The target is the Appr-1-p processing protein from Spirochaetales.

Target sequence: MQNPIQINFEEIDSYIKLEFCYEALKTEFDIKEPTPNYASINDYLKQSDEILQDNIRNLILSKQLDEVEVYKKADVDRKLFSKIRTQPDYHPNKNTLLKLCLAMNLNTDETENLLKSAGYSLSKSLRSDLILRYCIGHKIFDVITVNQILDHYREKVI

Starting minibinder sequence: QSELERRGRFLMRLYEQVQQAQAQTESPEESERLEKFKKKLEKVLKLMEELMAAEEEKKKKEESQ

All structures and binding effects here are computational predictions, not experimental measurements.

Problem 1. True or false: K40E weakens the binder's hold on the target.

Solution. False; predicted binding barely shifts, and the starting design remains the current lead. Lys40, on binder helix 2, forms a salt bridge with target Glu28, whereas glutamate rests against target Phe29. The bridge appears dispensable.

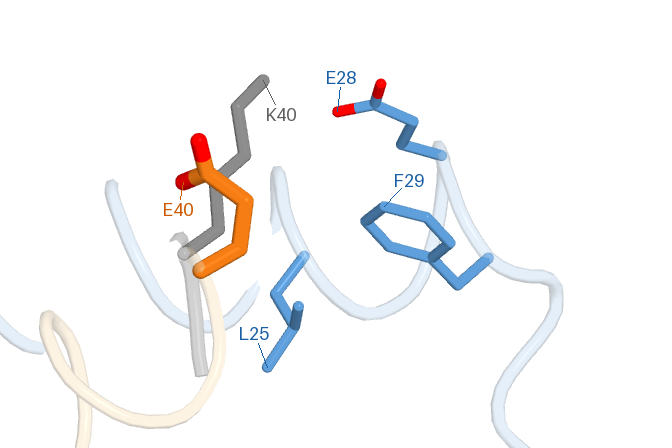
K40E (old side chain gray, new orange) with target Leu25, Glu28 and Phe29 (blue). The close-ups each come from a single predicted structure, whose polar contacts are dashed; the description keeps to bonds found in a majority of the models.

Problem 2. For binding, is the L14F variant an upgrade or a downgrade?

Solution. A predicted downgrade. Leu14, on binder helix 1, touches target Ile31. The variant cannot be placed reliably, so its contacts offer no explanation.

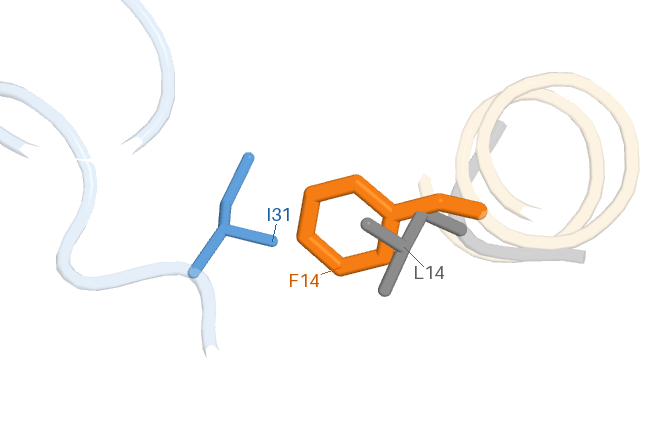
L14F beside target Ile31.

Problem 3. If L14W+F37K were the only difference from the current lead, would binding remain the same?

Solution. No, it is predicted to decrease. Binder Trp14 still touches target Ile31. On binder helix 2, Phe37 covers target Leu25, Phe29 and Ile31, while lysine reaches only Phe29. Binder Lys36 also loses its salt bridge to target Glu28. Given L14F, a bulky ring at 14 may be responsible, but this trial cannot separate the swaps.

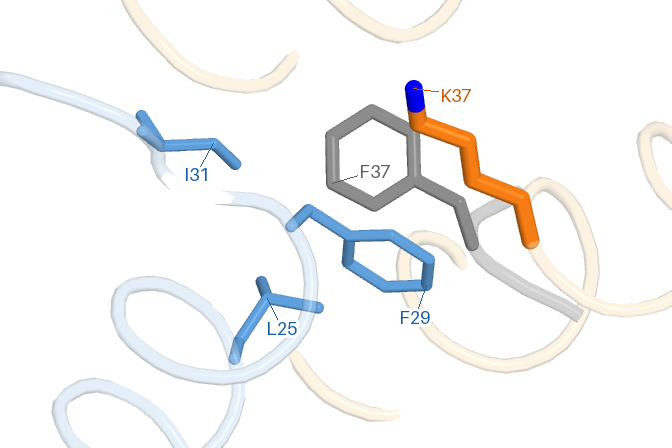
F37K with target Leu25, Phe29 and Ile31.

Problem 4. State whether F37N+K58Y is favourable or unfavourable for binding.

Solution. Unfavourable, as modelled. Binder Asn37 keeps only target Phe29. Further along helix 2, Lys58 grazes target Glu11, whereas tyrosine meets target Asn8. Binder Phe10 also loses target Glu33 and Pro34. Either swap could carry the cost.

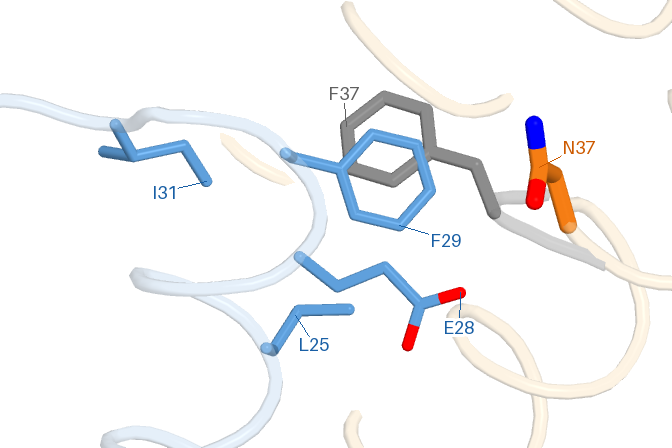
F37N with target Leu25, Glu28, Phe29 and Ile31.

Problem 5. Say R7L enters the binder. Gain, loss, or no real change in binding?

Solution. A large predicted loss. Arg7, on binder helix 1, forms salt bridges with target Glu19 and Glu33 and leans on Tyr22. Leucine cannot pair with these acids, which may explain why no dependable pose emerges.

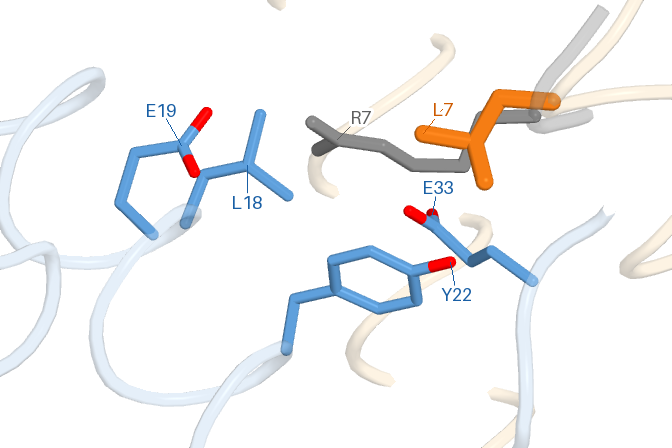
R7L, laid onto the earlier design's pose, with target Glu19, Tyr22 and Glu33.

Problem 6. True or false: L47D makes the binder weaker.

Solution. True; predicted binding is far weaker. Leu47, on binder helix 2, nestles against target Lys17, Leu18 and Cys21, and the variant's placement is uncertain. Stripping water from a charged carboxylate is probably too costly here, even with a lysine nearby.

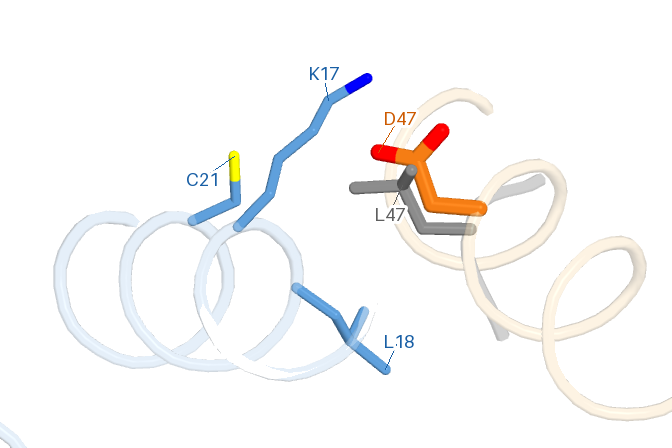
L47D with target Lys17, Leu18 and Cys21.

Problem 7. Is R7N+M48I an upgrade or a downgrade for binding?

Solution. A steep computed downgrade, with no trustworthy pose. The swaps replace binder Arg7, with its salt bridges, and helix 2's Met48, which touches target Leu18. Losing the positive charge is a plausible cause, echoing R7L, though isoleucine may contribute.

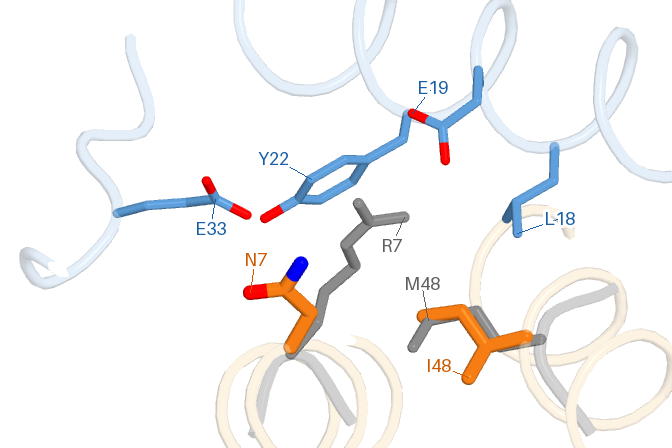
R7N+M48I, laid onto the earlier design's pose, with target Leu18, Glu19, Tyr22 and Glu33.

Problem 8. With L11P+M48F as the only difference, would binding remain the same?

Solution. No, it is predicted to increase, and this variant becomes the current lead. Binder Phe48 keeps methionine's contact with target Leu18 and adds Tyr22, suggesting that a ring covers this hydrophobic patch more fully. On binder helix 1, Pro11 touches target Tyr22 as leucine did. Proline usually strains helices, but neither swap is tested alone, so the credit stays with the pair.

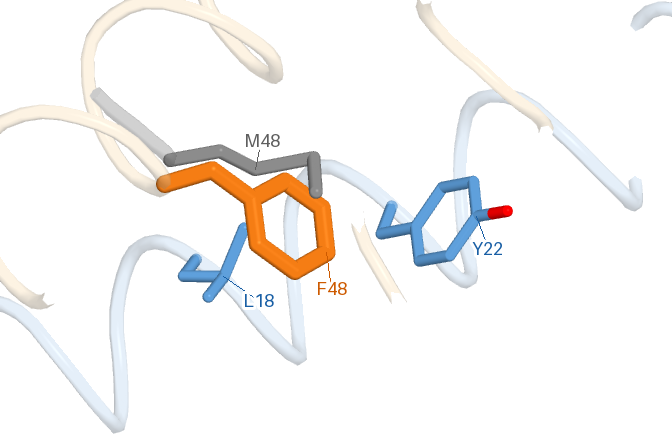
M48F with target Leu18 and Tyr22.

Problem 9. State whether F37K+L51R is favourable or unfavourable for binding.

Solution. Unfavourable in the prediction. Binder Lys37 again retains only target Phe29. On binder helix 2, Arg51 preserves leucine's packing against target Ser14, Tyr15 and Leu18, adding a salt bridge to Glu11 and hydrogen bonds to Ser14 and the Glu11 backbone. Meanwhile, binder Phe10 loses target Glu33 and Pro34. The new bonds may not repay the cost of partly burying arginine, though neither swap is isolated.

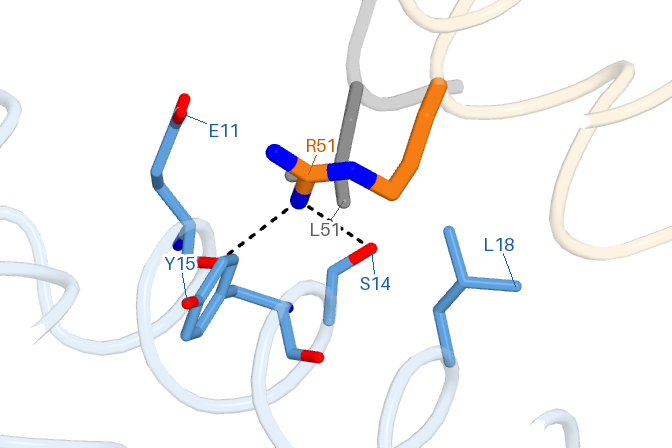
L51R with target Glu11, Ser14, Tyr15 and Leu18.

Problem 10. Say the binder acquires A54L+K58R. Gain, loss, or no real change?

Solution. A predicted gain, and both swaps join the current lead. Late in binder helix 2, Ala54 hardly reaches target Glu11, whereas leucine lies against both Glu10 and Glu11. Binder Arg58 keeps the salt bridge that Lys58 now makes with target Glu11 and adds packing there. Together, the larger side chains probably cover this acidic stretch better.

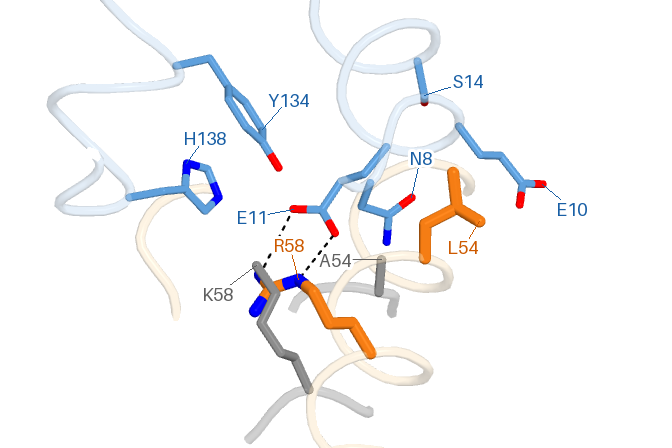
A54L+K58R with target residues including Glu10 and Glu11.

Problem 11. True or false: F37P+V44E weakens binding.

Solution. True; modelled binding falls sharply, and no convincing pose remains. Val44, on binder helix 2, sits among target Cys21, Tyr22 and Leu25. Glutamate would likely bury a charge there, while proline at 37 removes a ring and could distort the helix. Either might suffice.

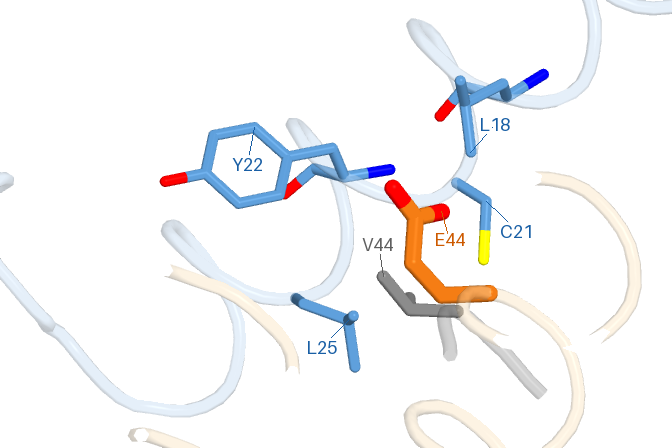
V44E with target Leu18, Cys21, Tyr22 and Leu25.

Problem 12. For binding, is F37E+L51W an upgrade or a downgrade?

Solution. A large predicted downgrade. Binder Phe37 faces hydrophobic residues, and Leu51 now fits against target Glu11, Ser14 and Tyr15. An acid may suit the first site poorly, or tryptophan may crowd the second; without a reliable pose, both remain guesses.

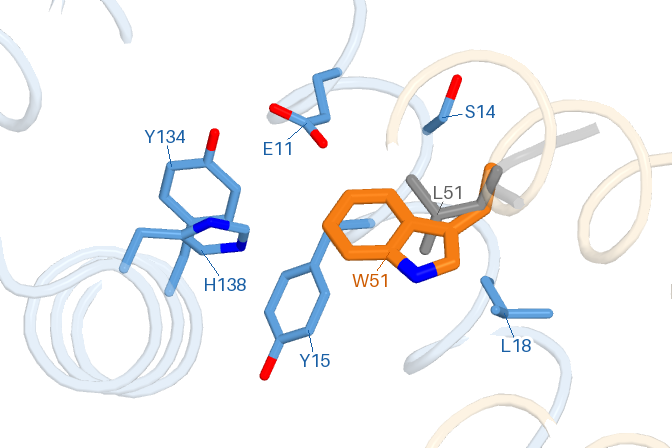
L51W with target Glu11, Ser14, Tyr15 and Leu18.

Problem 13. If L41N were the only difference from the current lead, would binding remain the same?

Solution. No, it is expected to decrease greatly. Leu41, on binder helix 2, meets target Leu25, and the variant has no well-defined placement. Polar asparagine probably spoils this oily contact and may also loosen the binder's own fold.

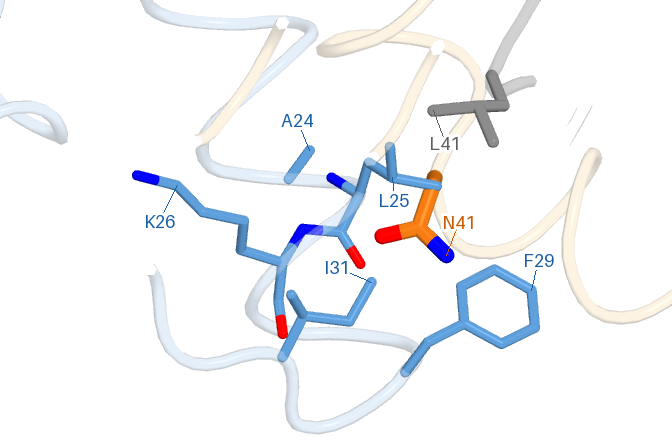
L41N, laid onto the earlier design's pose, with target Leu25, Phe29 and Ile31.

Problem 14. State whether F10W+E55V is favourable or unfavourable for binding.

Solution. Unfavourable, as computed. Phe10, on binder helix 1, lies along target loop residues Ile31, Glu33 and Pro34. Tryptophan gains target Tyr22 and Lys32 but gives up Ile31, which binder Leu14 also loses. On binder helix 2, Val55 still touches target Glu11, without glutamate's charge repulsion. Uncovering Ile31 may outweigh that relief, but the swaps are tested only together.

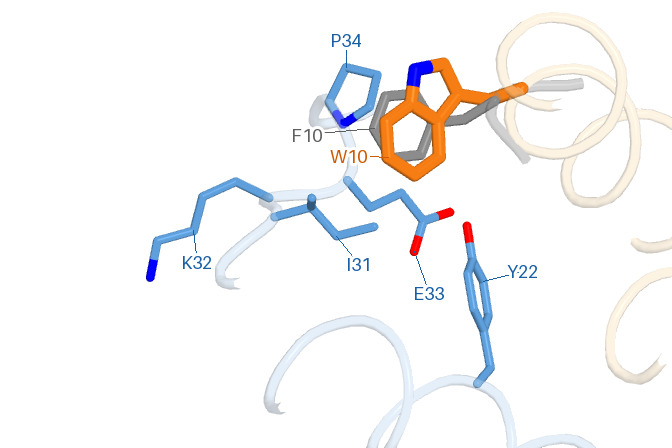
F10W with target Tyr22, Ile31, Lys32, Glu33 and Pro34.

Problem 15. Say L47N+R58K enters the binder. Gain, loss, or no real change?

Solution. No real change is predicted, so the current lead stands. Binder Asn47 keeps target Lys17 and Leu18 but loses Cys21, Lys58 retains the bridge to target Glu11, and binder Glu50 gains one to target Lys17. The contrast with L47D suggests that position 47 tolerates polarity better than negative charge.

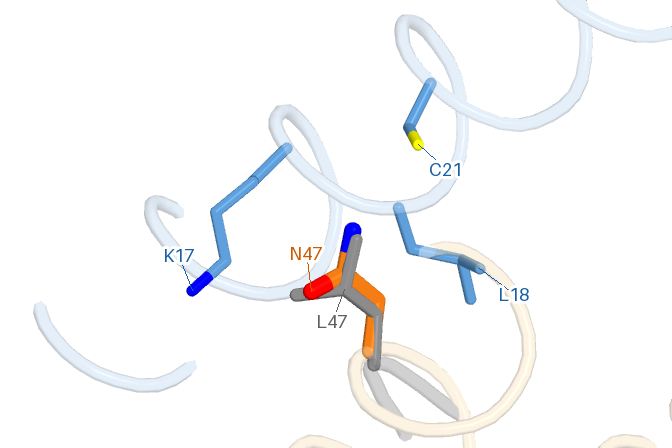
L47N with target Lys17, Leu18 and Cys21.

Problem 16. True or false: F37K alone makes the current lead a weaker binder.

Solution. False; predicted binding strengthens, and the swap is kept. Binder Lys37 holds target Phe29 while giving up Leu25 and Ile31, so the contacts do not explain the gain. The earlier losses involving F37K may reflect its partner swaps or the different designs it entered.

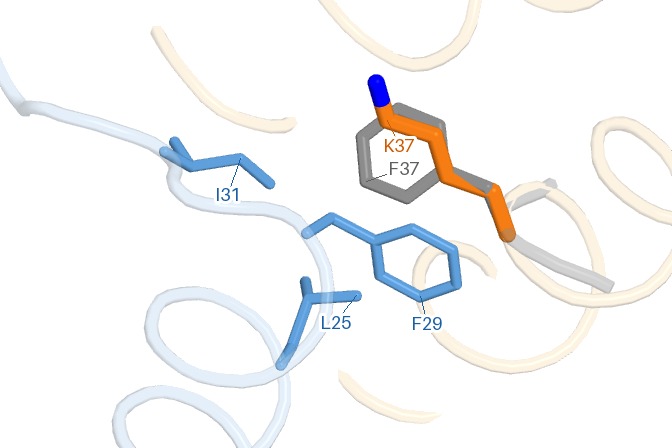
F37K with target Leu25, Phe29 and Ile31.

The best design overall carries L11P+F37K+M48F+A54L+K58R. It has a confidently modelled interface and is predicted to bind far better than the start.

Final sequence: QSELERRGRFPMRLYEQVQQAQAQTESPEESERLEKKKKKLEKVLKLFEELMALEEERKKKEESQ

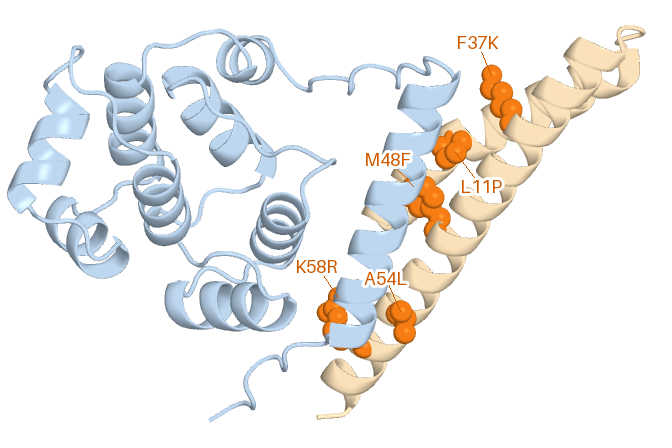
The final complex, with the target pale blue, the binder pale orange and side chains that differ from the start as orange spheres.

Against this target, the predictions favor a hydrophobic strip along binder helix 2, where Leu41, Val44, Phe48 and Leu51 cover target Tyr15, Leu18, Cys21, Tyr22 and Leu25. They also favor positive charge facing the target's acids, especially binder Arg7 at Glu19, with arginine or lysine at 58 near Glu11. Binder Phe10 and Leu14 suit the target loop around Ile31. Within the binder, Phe48 with Pro11 and Leu54 with Arg58 are supported as pairs, while lysine beats phenylalanine at 37 once those are present.

The clearest things to avoid in the binder are removing Arg7, placing asparagine at 41 or aspartate at 47, and putting an aromatic ring at 14. Glutamate at 44, bulkier residues at 51 and tryptophan at 10 also look risky, although each appears only alongside another swap.